# Reshaping an antibody against DNA polymerase III subunit psi

The surface this antibody covers on its target, bacterial DNA polymerase III subunit psi, is mostly helical. It takes in the C-terminal helix, where two tryptophans sit among charged and polar residues, and a largely hydrophobic patch on a neighbouring helix.

Target sequence: MNKYLHAMGIELWRSRQDSPSQVPFMLLVPDADERVLQHPLVLKVLALLGLEAGQCSVGNRPVAGQEVIWNMFPEPVEGAWLHSSQPAQLMSGSEGKRALWQQIWHRLEAK

Starting heavy and light variable domains: VH: QVQLVQSGAEVKKPGASVKVSCKASGYNITLHNINWMRQAPGQGLEWMGWINPLRNRATYADKFQGRVTFTLDTSISTAYMELSRLRSDDTAVYYCARLWSPDDENGDYWGQGTLVTVSS VL: DVVMTQSPLSLPVTLGQPASISCRSSQSVVNIFDINPLHWYLQKPGQSPQLLIYLNSNRFSGVPDRFSGSGSGTDFTLKISRVEAEDVGVYYCMQQLERPYTFGQGTKLEIK

Residues are numbered sequentially along each chain, not by an antibody numbering scheme. All structures and binding changes here come from computer prediction, not measurement. Each round mutates the best design so far, called the template, and is compared with it.

Round 1. Heavy L54S + heavy S101T changes a CDR-H2 leucine with no settled contact and a CDR-H3 serine lying against target Trp105. Does predicted binding drop? Result: No, it climbs, and both mutations enter the template. Heavy Ser54 grazes target Ala110 and Lys111, heavy Thr101 stays against Trp105, and heavy Asp103 gains a hydrogen bond to target His106. Threonine's branched side chain may steady the loop, but either mutation could be responsible.

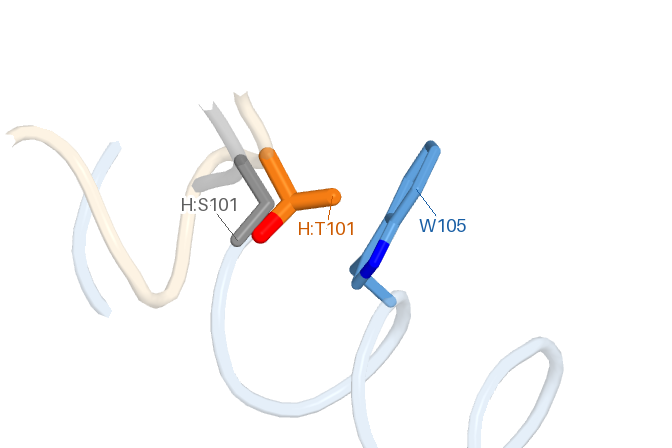
Heavy S101T beside target Trp105, with the old side chain gray, the new one orange and the target blue. Here and below, any dashes link polar atoms that lie close in one sampled model; the discussion ignores those that don't recur across predictions.

Round 2. Heavy Arg55 rests against target Lys111 and hydrogen-bonds to its backbone. Heavy Pro102, in CDR-H3, fits against target Trp101, Gln102 and Trp105, and its backbone bonds to that glutamine. Does heavy R55G + heavy P102L reduce modelled affinity? Result: Yes, it seems to fall steeply, so the template stands. No reliable bound structure emerges. Glycine removes a side chain and leucine frees a backbone that proline restrained, so either loop may have loosened.

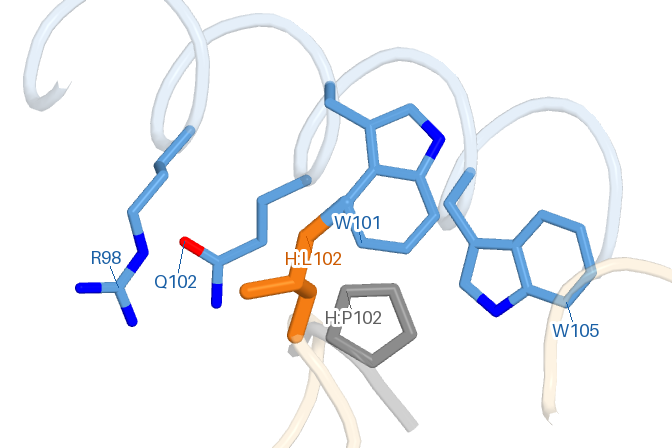
Heavy P102L with target Arg98, Trp101, Gln102 and Trp105.

Round 3. Heavy Trp50, in CDR-H2, only brushes target Glu109, as light Tyr101, in CDR-L3, does target Trp105. Can you tell whether heavy W50N + light Y101I improves predicted affinity? Result: It drops, and neither mutation is kept. Neither new residue holds a contact, although heavy Asn52 gains a hydrogen bond to the backbone of target Ala110. One or both aromatic side chains may fill more useful space than their faint contacts suggest.

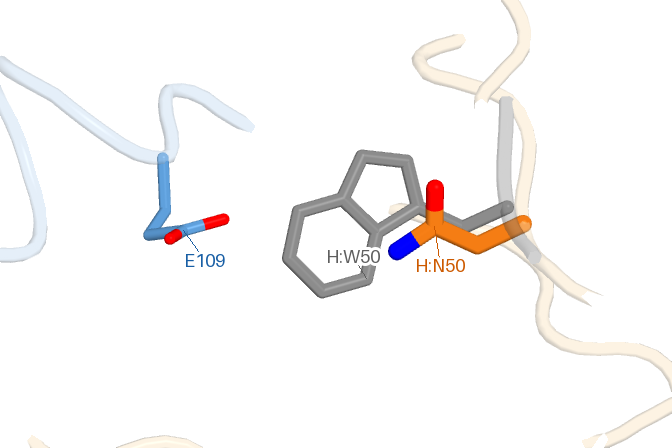
Heavy W50N near target Glu109.

Round 4. Heavy Trp100, in CDR-H3, leans on target Trp101. Is heavy W100L predicted to strengthen or weaken binding? Result: It is predicted to weaken it greatly, and the template stays. The variant cannot be placed on the target with any certainty. Leucine is hydrophobic too, so the size and flat shape of tryptophan probably matter, whether for touching the target or for supporting the loop.

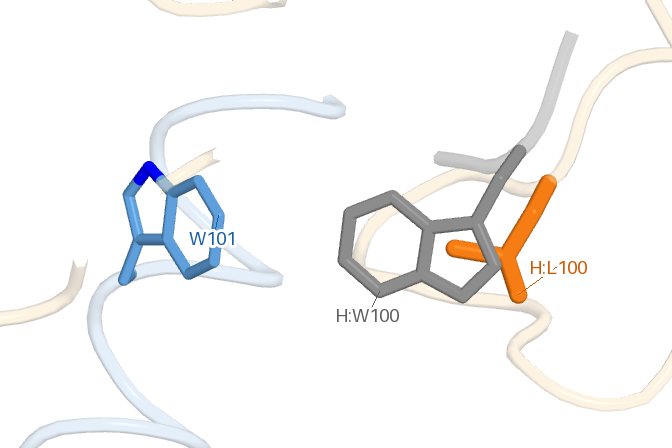
Heavy W100L beside target Trp101.

Round 5. Light Y101L replaces just the tyrosine that skims target Trp105. Does computed binding drop? Result: Yes, it drops, and the template keeps its tyrosine. Leucine makes no lasting contact, like isoleucine in round 3. An aliphatic side chain here seems to lack the reach of an aromatic one.

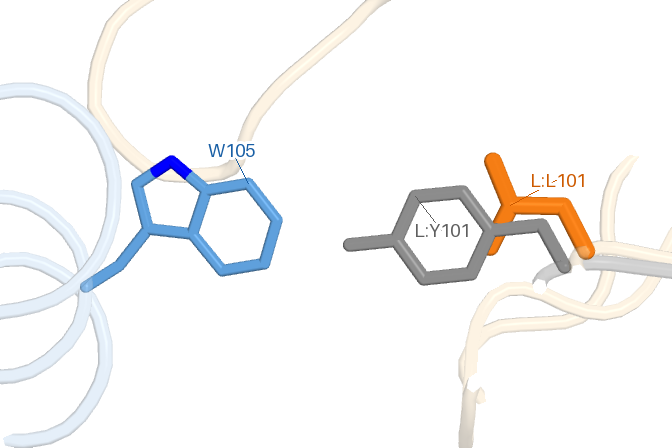
Light Y101L near target Trp105.

Round 6. Heavy Glu105, in CDR-H3, forms a salt bridge with target Arg98. Does heavy E105D reduce predicted affinity? Result: No, it seems steady, and the template is unchanged. The shorter aspartate keeps the bridge, suggesting that either acid can reach the flexible arginine. Elsewhere, heavy Asn33 picks up target Lys111 and heavy Arg55 pairs with target Glu109, while heavy Pro102 loses its packing against target Gln102.

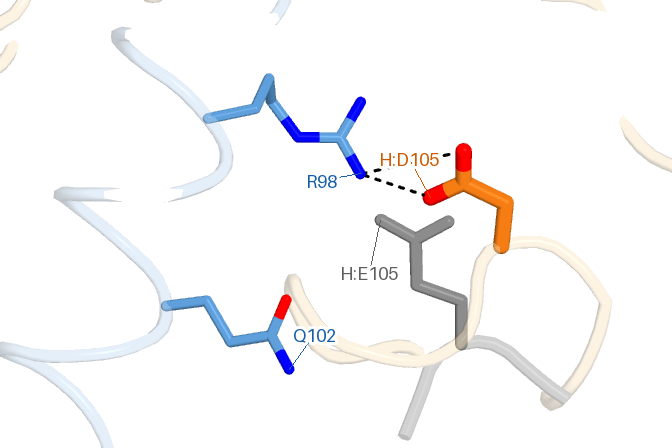
Heavy E105D with target Arg98 and Gln102.

Round 7. Light Ile35, in CDR-L1, sits against target Arg98 and Trp101, and light Arg99, in CDR-L3, forms a salt bridge with target Glu109. Would you expect light I35F + light R99K to improve affinity? Result: Predicted affinity improves, and the pair joins the template. Light Phe35 keeps the old contacts and extends to target Ser94 and Lys97, while light Lys99 preserves the bridge. Heavy Asn33 now bonds to the target Glu109 backbone and heavy Trp50 meets target Trp105, though heavy Trp100 and Pro102 stop packing against target Trp101 and Gln102, respectively. Wider coverage of the helix may help, but the credit cannot be divided.

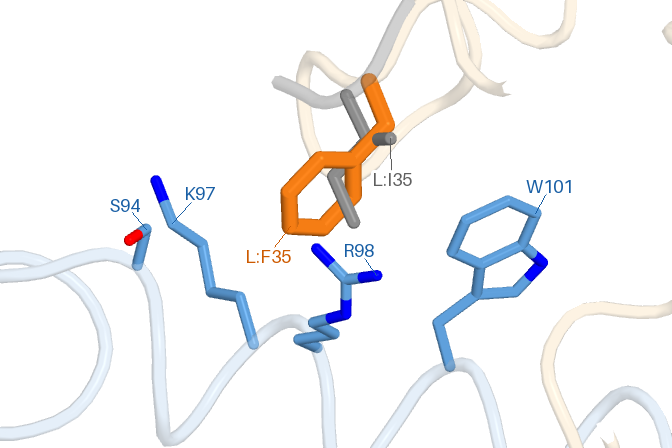
Light I35F with target Ser94, Lys97, Arg98 and Trp101.

Round 8. Heavy Pro102 touches target Trp101 and Trp105 and bonds through its backbone to target Gln102. Light Gln96, in CDR-L3, also touches Trp105. Is heavy P102Y + light Q96F predicted to strengthen or weaken binding? Result: It is predicted to weaken it sharply, and the pair is discarded. Both new rings contact target Trp105, and the tyrosine even hydrogen-bonds to target Trp101. However, heavy Trp50 loses Trp105, and heavy Asn52 and Ser54 lose bonds to the target backbone. The added bulk may pry CDR-H2 away from the helix end.

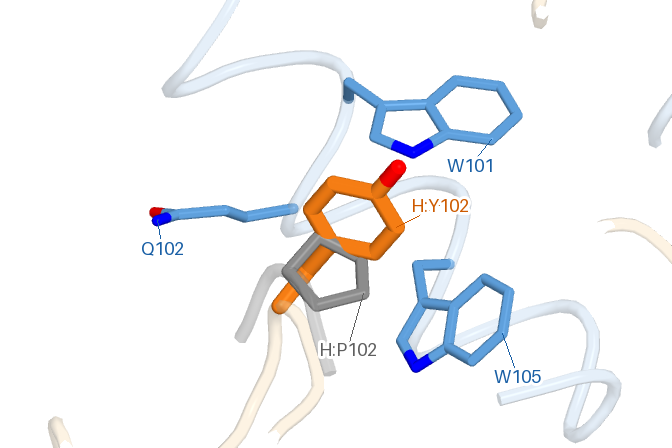
Heavy P102Y with target Trp101, Gln102 and Trp105.

Round 9. Heavy S54L + light F35I restores two starting residues. In the template, heavy Ser54 hydrogen-bonds to the target Ala110 backbone, and light Phe35 covers target Ser94, Lys97, Arg98 and Trp101. Does modelled binding drop? Result: No, it holds steady, and the template stays as it is. The leucine settles against target Lys111, and the isoleucine keeps only target Arg98 and Trp101. The earlier gains may therefore owe more to heavy Thr101 and light Lys99, although the two reversions could also offset each other.

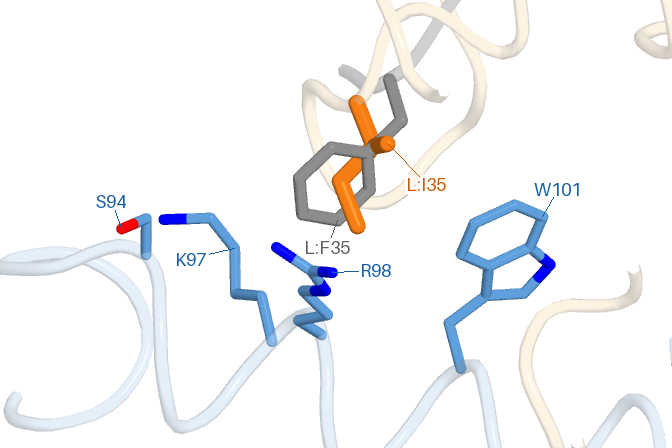
Light F35I with target Ser94, Lys97, Arg98 and Trp101.

Round 10. Heavy Asp103, in CDR-H3, lies against target Trp105 and His106 and hydrogen-bonds to the histidine. Does heavy D103E reduce computed affinity? Result: No, it seems steady, and the template retains aspartate. Glutamate gives up Trp105 but keeps both kinds of contact with His106, which may be the more important partner.

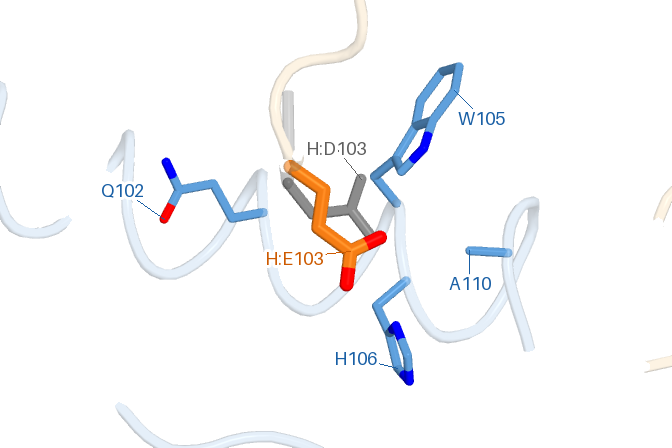
Heavy D103E with target Gln102, Trp105, His106 and Ala110.

Round 11. Heavy Asn52, in CDR-H2, hydrogen-bonds to the backbone of target Glu109 and Ala110, while light Leu55, in CDR-L2, touches target Trp101. Does heavy N52D + light L55F improve predicted affinity? Result: No, it drops, and neither is carried forward. The phenylalanine adds contact with target Arg98, but the antibody shifts. Heavy Asp52 merely grazes target His106, and heavy Asn33, Ser54 and Arg55 lose their bonds to the target backbone. A plausible cause, not tested alone, is that charged aspartate cannot donate hydrogen bonds to the carbonyls exposed at a helix end.

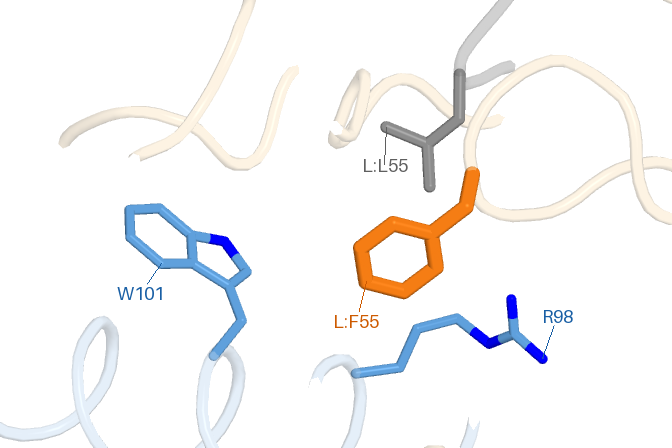
Light L55F with target Arg98 and Trp101.

Round 12. Light Tyr101 still makes only glancing contact with target Trp105. Is light Y101W predicted to strengthen or weaken binding? Result: It is predicted to strengthen it, and the variant becomes the template. Light Trp101 now rests against target Trp105. Its larger ring system probably closes a gap that tyrosine hardly spans and that leucine and isoleucine leave open.

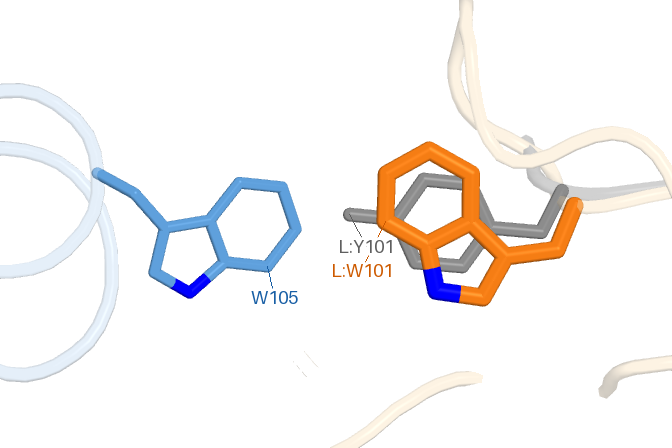
Light Y101W beside target Trp105.

Round 13. Heavy N33I + light F35G replaces a CDR-H1 asparagine bonded to the target Glu109 backbone and the ring covering target Ser94, Lys97, Arg98 and Trp101. Does predicted binding drop? Result: Yes, by a wide margin, so the template stands. There is no trustworthy complex to inspect. Isoleucine's side chain cannot hydrogen-bond and glycine has none to pack, so either loss could contribute.

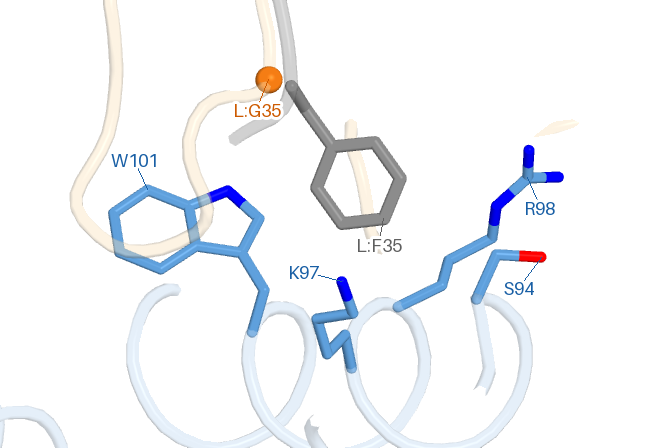
Light F35G with target Ser94, Lys97, Arg98 and Trp101.

Round 14. Light F35D puts an acid where phenylalanine meets target Ser94, Lys97, Arg98 and Trp101. Does it reduce modelled affinity? Result: Yes, it seems to decrease greatly, and phenylalanine stays. Light Asp35 forms a salt bridge with target Arg98 and still touches Trp101, but loses the other two residues. Its loop neighbours adjust, with light Ile32 leaving target Val45. The new charge pair apparently cannot repay the lost nonpolar packing and the cost of stripping water from an acid.

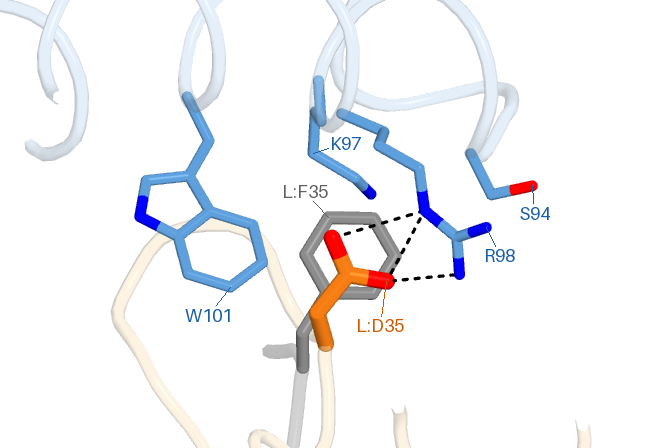
Light F35D with target Ser94, Lys97, Arg98 and Trp101.

The best design carries heavy L54S + heavy S101T + light I35F + light R99K + light Y101W. It is predicted to bind far better than the starting antibody, and its interface is modelled with confidence.

Final sequence: VH: QVQLVQSGAEVKKPGASVKVSCKASGYNITLHNINWMRQAPGQGLEWMGWINPSRNRATYADKFQGRVTFTLDTSISTAYMELSRLRSDDTAVYYCARLWTPDDENGDYWGQGTLVTVSS VL: DVVMTQSPLSLPVTLGQPASISCRSSQSVVNIFDFNPLHWYLQKPGQSPQLLIYLNSNRFSGVPDRFSGSGSGTDFTLKISRVEAEDVGVYYCMQQLEKPWTFGQGTKLEIK

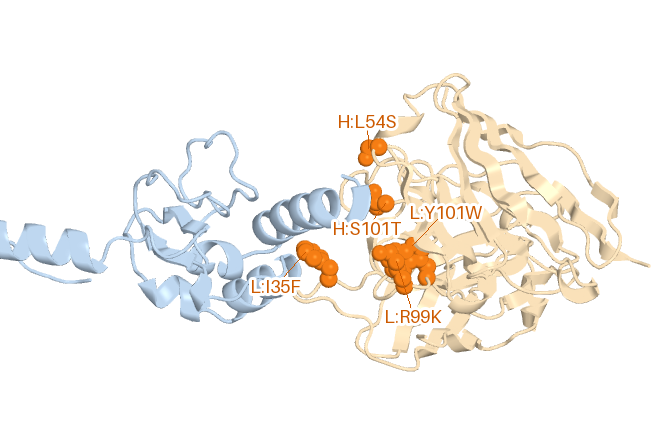
The whole final complex, with the target pale blue, the binder pale orange and side chains that differ from the start as orange spheres.

The predictions favor a binder that closely surrounds target Trp101 and Trp105. That means a large aromatic at light 101, best as tryptophan, and a hydrophobic residue such as phenylalanine or isoleucine at light 35. They also favor keeping heavy Trp100, Thr101 and Pro102, though the last two positions were changed only alongside others. Light Ile32 and Phe33 cover the hydrophobic patch around target Val45 but were never varied.

Around this core, the favored contacts are polar. Heavy Asn33, Asn52, Ser54 and Arg55 hydrogen-bond to the target's C-terminal backbone, although the serine appears replaceable. Either acid serves at heavy 103, facing target His106, and at heavy 105, facing target Arg98, while a basic residue at light 99 meets target Glu109. The predictions argue against trading heavy Trp100 or the light 101 aromatic for an aliphatic residue, and against an acid at light 35. Paired mutations also caution against glycine there, extra bulk at heavy 102 and light 96, and removing hydrogen-bond donors near the helix end.